# Single replacements in a minibinder against a Knr4/Smi1-like protein

The starting design was a helical minibinder of 69 residues, modelled against one helix and the neighboring loops of a Knr4/Smi1-like domain-containing protein from Actinomycetes. All structures and binding effects described here were computed, and none was measured.

Target sequence: MNQTAREFARLRSIIERELPDAAPFLPGASERELDRLATETGLVLPTDLRDLLRVSAGQDDPDQLNGPLNFHHFLTVDEMIEMHRMLTDVVGDLAEPVEQPACLRWTVWSESWLPFLAFQGDCYFLDLAPGELGTVGQVVSRPNVPDLGEPIAPSLAAFLARAADLVEAGRVKVEESTLVLLDLH

Starting design: MKKIMKELIEKFGLFTNIEDKLLERLLRYLAEGDDKKIKLIFYVFLPGGDFKKAEEALEFFKKKVKEEN

Computed backbone of the complex, before any changes:
Amino acid sequence: MNQTAREFARLRSIIERELPDAAPFLPGASERELDRLATETGLVLPTDLRDLLRVSAGQDDPDQLNGPLNFHHFLTVDEMIEMHRMLTDVVGDLAEPVEQPACLRWTVWSESWLPFLAFQGDCYFLDLAPGELGTVGQVVSRPNVPDLGEPIAPSLAAFLARAADLVEAGRVKVEESTLVLLDLH
Amino acid sequence: MKKIMKELIEKFGLFTNIEDKLLERLLRYLAEGDDKKIKLIFYVFLPGGDFKKAEEALEFFKKKVKEEN
Repeated sequence: MNQTAREFARLRSIIERELPDAAPFLPGASERELDRLATETGLVLPTDLRDLLRVSAGQDDPDQLNGPLNFHHFLTVDEMIEMHRMLTDVVGDLAEPVEQPACLRWTVWSESWLPFLAFQGDCYFLDLAPGELGTVGQVVSRPNVPDLGEPIAPSLAAFLARAADLVEAGRVKVEESTLVLLDLH
Repeated sequence: MKKIMKELIEKFGLFTNIEDKLLERLLRYLAEGDDKKIKLIFYVFLPGGDFKKAEEALEFFKKKVKEEN
């Protein structure tokens, strides 16, 4: 089992134990679905994202209720494509370049950002075209675009490991419908 | 019209350094009747993922544009 699958399994087990009413995780995506995600977004998917989606392609949450992780739910392949398309269409041409060197290259939105966790208009995304100080595939939280600051993790696998470690260390507050991760940032 | 953006910043904590571009886009979507896209912009530029705050900002924006006309 690869690192990403192992860390996701840790996190999923905790979610299912602590939040038994959370929306169920869907089965893994097919290679055709992964190819469609890449084609529809125009992105080269990082290996750890492919590894995650092969294990589970998001949550079955048709009502888009609060998700299990800082209120965020794991997006399905269709939701990832739709969110990428919608943000690119609506705010993509509002983007401004960030002065380099920096971890981020763009403010507002970039076609090279791929959300994988969402809560309403907020998301965590993979940054696939970072600034000079950043890492391809770095995880960034997106509630305040001008003050995005530092990446949360250098990769999806590291993000999942960090989340699972925080919960196991008791650095979590269990809310009615979510795990609020303390010190995730 | 720039007054509307100032009020959005003050009342809702709208956070942007592209005020003129953002206002132009909001006004275009308002003329098209595309409330969904306006709310998406507010989700992007308002602090936090507060669904109710984005709805309030939309209604505030509509009211202020009507008052300016």

The binder's third helix lay at the center of the interface. Its Leu40 and Ile41 covered a hydrophobic patch formed by target Met86, Leu87 and Val90, and its Lys37 paired with target Asp89. Further along, binder Tyr43, Val44 and Phe45 met target Gly121, Arg142 and Val108, respectively. From the second helix, Lys21 and Arg25 formed salt bridges with target Glu96 and Asp93. The binder's loop residues Phe15 and Ile18, with Phe51 of its fourth helix, completed the footprint.

Each mutant carried one replacement in the binder and was compared with its parent, the best design up to that point.

## Phe15Val

Phe15 rested against target Pro146 and Asp147. Replacing it with valine appeared inconsequential for predicted binding, and the parent was kept. Val15 made no lasting contact with the target, which suggested that the ring's contacts had contributed little.

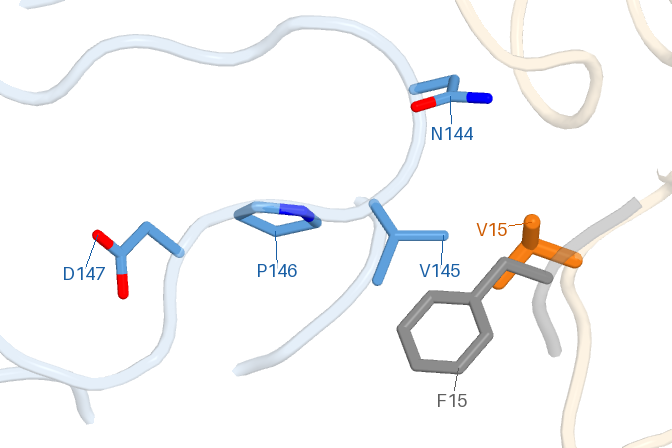
Phe15Val beside target Asn144, Val145, Pro146 and Asp147, with the old side chain in gray, the new one in orange and target residues in blue. Dashes in these pictures mark polar contacts in a single prediction; only those that persist from model to model count as bonds in the text.

## Ile41Arg

Ile41, in the third helix, sat against target Val90. With arginine there, predicted binding went down relative to the parent. The mutant could not be placed reliably on the target, so its contacts were unknown. A long, charged side chain probably fitted poorly against this hydrophobic surface.

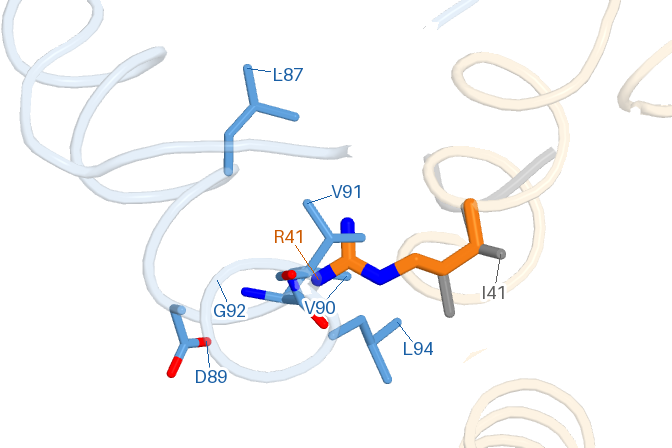
Ile41Arg, with the mutant laid onto the parent's pose, near target Leu87, Val90, Val91 and Leu94.

## Phe51Glu

Phe51, in the fourth helix, touched target Gln120. Glutamate at this position strengthened the modelled interaction, and the mutant became the parent. Glu51 itself had no steady partner. Elsewhere, binder Val44 and Phe45 reached target Leu87 and Val91, and Lys21 bonded to the backbone of target Leu94, while Phe15 and Arg25 lost contacts with target Pro146 and Val90. The benefit may have been indirect, with removal of the ring letting the third helix settle onto the hydrophobic patch.

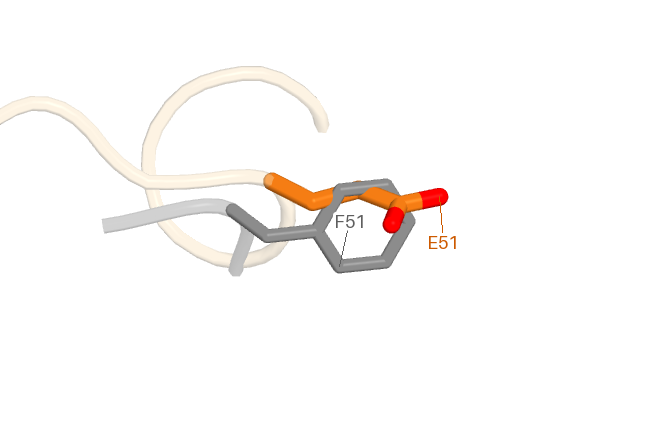
Phe51Glu, with the old binder laid onto the new pose and no target residue close enough to be drawn.

## Ile18Gln

In the new parent, loop residue Ile18 lay against target Glu96 and Val108. Glutamine appeared favorable to predicted binding and was carried forward with Glu51. Gln18 leaned on target Leu94 and formed hydrogen bonds to its backbone and to target Glu96. The binder shifted, bringing its Asn17 against target Glu96 and restoring the lost Phe15 and Arg25 contacts, although some others lapsed. The amide probably suited this spot because it could satisfy polar groups that isoleucine could only cover.

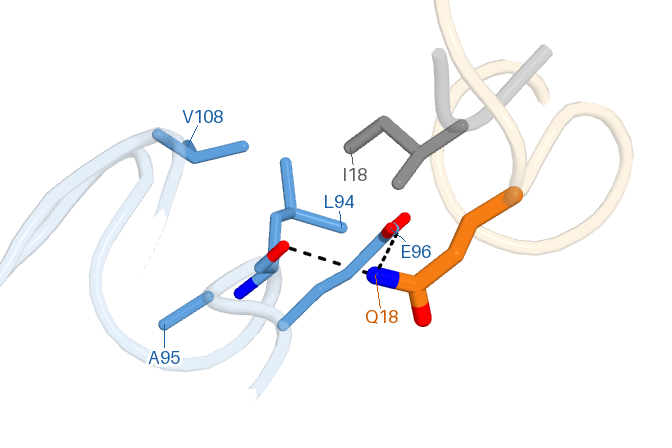
Ile18Gln with target Leu94, Ala95, Glu96 and Val108.

## Lys21Trp

Lys21, in the second helix, now ran along target Asp93 and Leu94 and bonded to the Asp93 backbone. With tryptophan in its place, predicted binding fell far below the parent's. No dependable pose emerged. The rigid indole presumably could not reproduce lysine's combination of a slim chain and a charged, hydrogen-bonding tip.

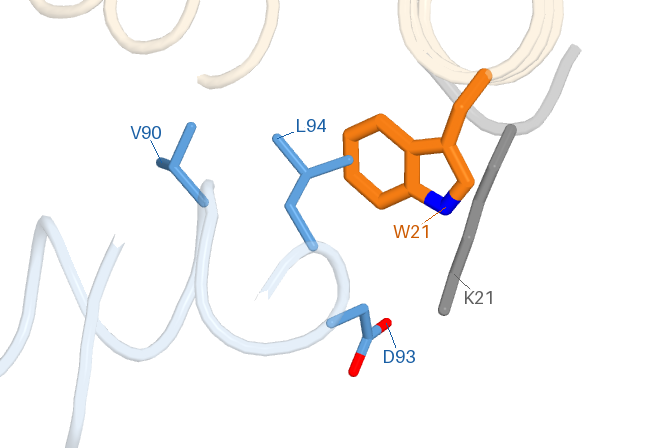
Lys21Trp with target Val90, Asp93 and Leu94.

## Val44Glu

Val44, in the third helix, contacted target Arg142. Its replacement by glutamate weakened the computed interaction. Glu44 nevertheless formed a salt bridge with target Arg142 and a main-chain hydrogen bond with target Val145, while binder Phe45 lost its hold on target Val108. Stripping water from a carboxylate so near the hydrophobic patch may have cost more than the new bonds returned.

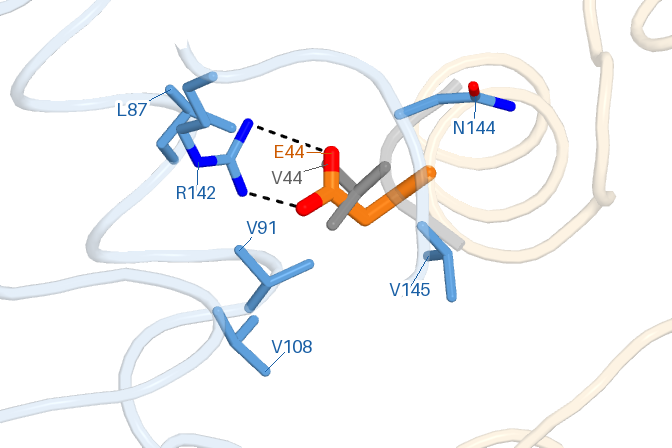
Val44Glu among target Leu87, Val91, Val108, Arg142, Asn144 and Val145.

## Tyr43Ser

Tyr43, also in the third helix, lay over target loop residues Gln120 and Gly121. Serine seemed to make little difference to predicted binding, and tyrosine was retained. Ser43 touched only target Gly121, implying that the ring's contact with Gln120 was dispensable in this parent.

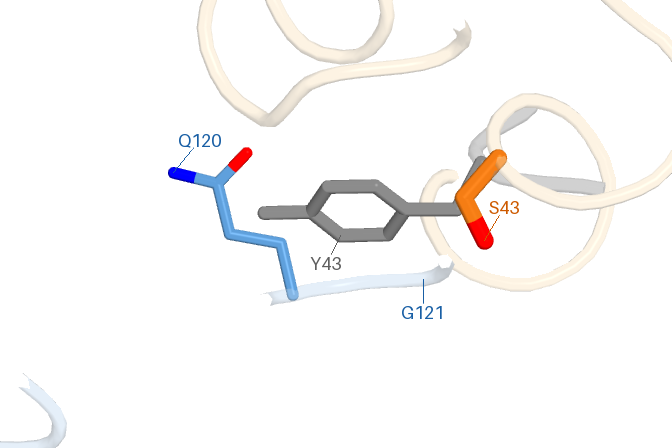
Tyr43Ser with target Gln120 and Gly121.

## Val44Asn

Val44, still against target Arg142, was next changed to asparagine. Predicted binding dropped relative to the parent. Asn44 formed a hydrogen bond to target Arg142 and a main-chain bond to target Val145, but binder Tyr29 and Glu51 lost contact with target Val90 and Gln120. Since both a charged and a neutral polar residue fared worse, the position probably favored a nonpolar side chain.

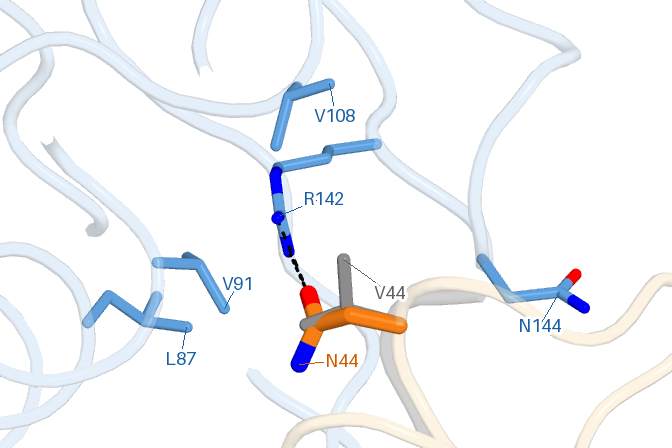
Val44Asn among target Leu87, Val91, Val108, Arg142 and Asn144.

## Ile41Tyr

Ile41, seated on target Val90, was exchanged for tyrosine. This greatly weakened the predicted interaction, and the binder's placement became uncertain. Taken with the arginine mutant, the result suggested a confined site, suited to a compact aliphatic residue and intolerant of large side chains with polar ends.

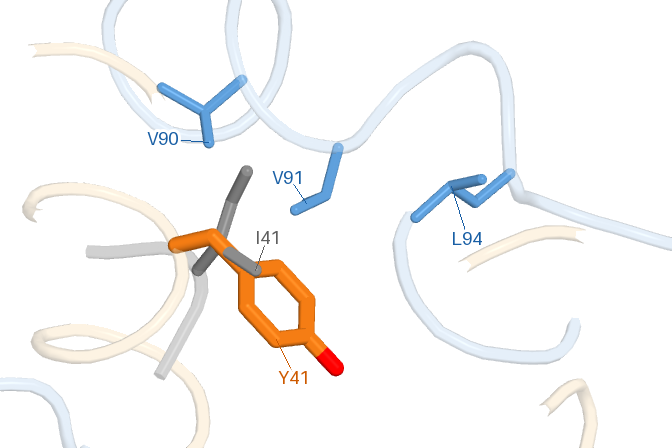
Ile41Tyr with target Val90, Val91 and Leu94.

## Tyr29Asn

Tyr29 reached from the second helix to target Val90. Asparagine there appeared unfavorable to modelled binding. Asn29 made no persistent contact, and binder Lys37 and Phe45 came away from target Met86 and Val91. The ring likely helped to cover the hydrophobic patch, which the shorter amide could not reach.

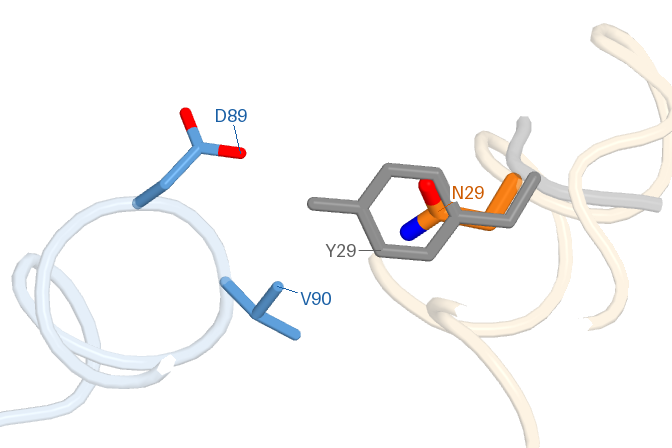
Tyr29Asn with target Asp89 and Val90.

## Leu40Met

Leu40, in the third helix, nestled among target Met86, Leu87 and Val90. With methionine, predicted binding stayed about level, and the parent was kept. Met40 still touched target Met86 and Leu87, though not Val90. A flexible hydrophobic residue of similar size was apparently an adequate substitute.

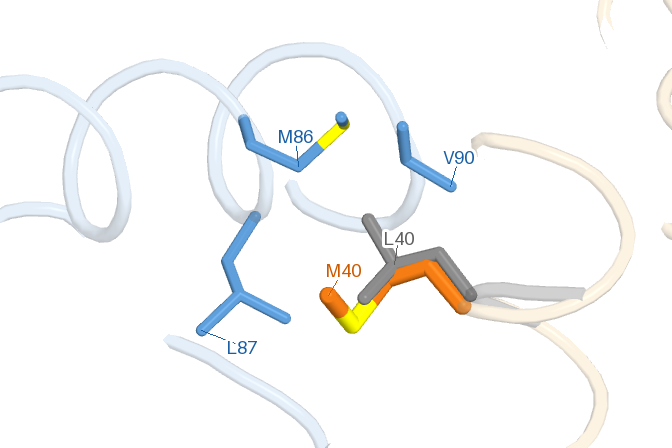
Leu40Met with target Met86, Leu87 and Val90.

## Leu40Glu

The same leucine, with its three hydrophobic partners, was then replaced by glutamate. The change sharply weakened the computed interaction. In a shifted pose, Glu40 still touched target Met86 and formed a salt bridge with target Arg85, but it lay near the like charge of target Glu82 and had left Leu87 and Val90. Binder Lys21 and Tyr29 also lost contacts. Given that methionine was tolerated, the likely causes were lost hydrophobic packing and charge repulsion.

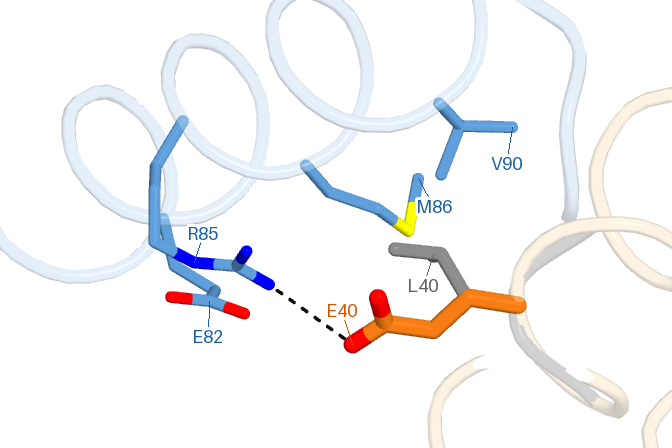
Leu40Glu, with the old binder laid onto the new pose, near target Glu82, Arg85, Met86 and Val90.

## Arg25Lys

Arg25, in the second helix, bonded to the backbone of target Val90 and paired with target Asp93. Lysine appeared strongly favorable to predicted binding, and this mutant became the parent. Lys25 kept both interactions and also lay against target Leu94. Across the interface, binder Phe15 reached target Val145, and the backbones of binder Tyr43 and Gly48 bonded to target Arg142 and Asn144. The smaller charged group may have allowed a closer overall fit, although the local contacts alone did not explain so large a gain.

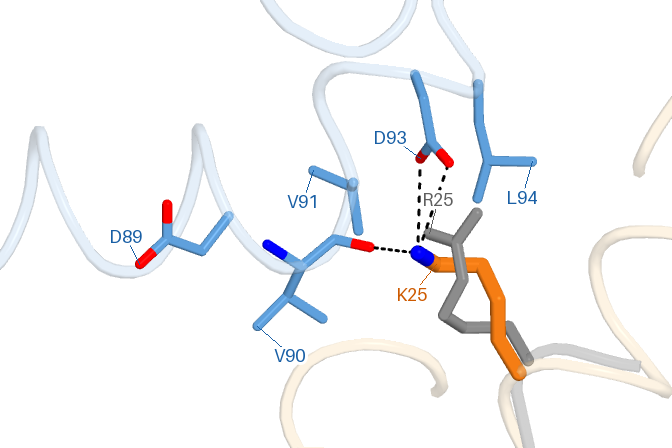
Arg25Lys with target Asp89, Val90, Val91, Asp93 and Leu94.

## Tyr43Trp

In this parent, Tyr43 covered target Gln120 and Gly121, formed a hydrogen bond to Gln120, and bonded through its backbone to target Arg142. With tryptophan, predicted binding fell steeply. Trp43 kept the packing and the backbone bond, but the bond to target Gln120 disappeared, as did that between binder Gly48 and target Asn144. Serine had been tolerated, albeit in an earlier parent, so excess bulk seemed a likelier cause than loss of the tyrosine hydroxyl alone.

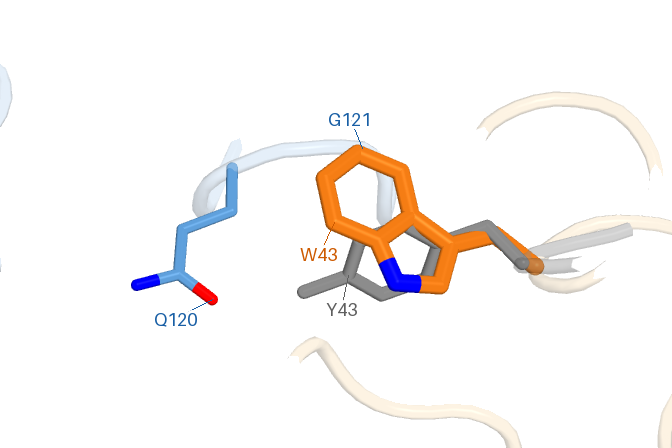
Tyr43Trp with target Gln120 and Gly121.

## Asn17Lys

Loop residue Asn17 touched target Glu96 and formed a hydrogen bond with it. Lysine at this position weakened the modelled interaction. Despite its complementary charge, Lys17 found no stable partner, and the backbone bonds from binder Tyr43 and Gly48 were lost. The short amide probably matched the distance to target Glu96 better than the long, mobile lysine did.

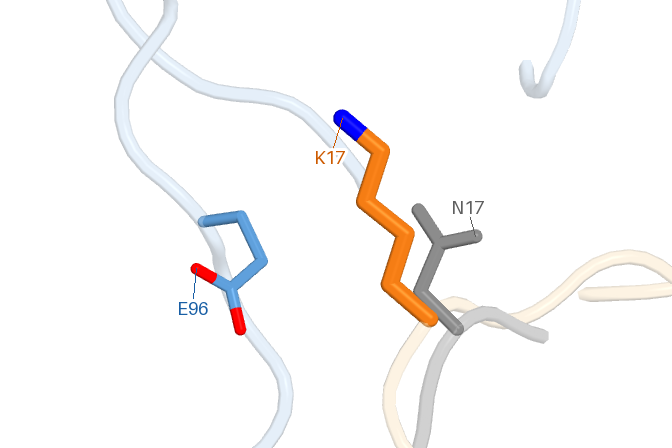
Asn17Lys with target Glu96.

## Ile18Gln/Arg25Lys/Phe51Glu

The best design combined these three replacements. It was predicted to bind far better than the starting design, and its interface was modelled with confidence.

Final design: MKKIMKELIEKFGLFTNQEDKLLEKLLRYLAEGDDKKIKLIFYVFLPGGDEKKAEEALEFFKKKVKEEN

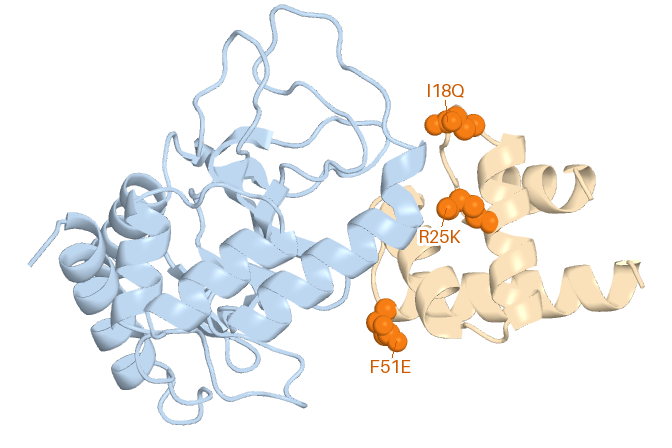
The whole final complex, with the target in pale blue, the binder in pale orange and the Ile18Gln/Arg25Lys/Phe51Glu side chains as orange spheres.

The predictions favored a binder that covered target Met86, Leu87, Val90 and Val91 with nonpolar side chains of suitable size. On the binder, this meant leucine or methionine at position 40, isoleucine at 41, valine nearby at 44 and the tyrosine ring at 29. Phe45 extended this surface but was never varied.

Around target Asp93, Leu94 and Glu96, the predictions favored polar residues with the appropriate reach: lysines at binder positions 21 and 25, and amides at 17 and 18. Several of these bonded to the target's backbone. Toward the edges, binder positions 15 and 43 tolerated smaller residues in the parents tested, and position 51 did better with glutamate than with phenylalanine.

The predictions disfavored glutamate at binder position 40, polar residues at 44, a short polar residue at 29 and bulky replacements at 21, 41 and 43. They also argued against adding a charge merely because an opposite one lay nearby, since the mutants that did so at positions 17, 40 and 44 were all expected to bind more weakly, even where a salt bridge formed.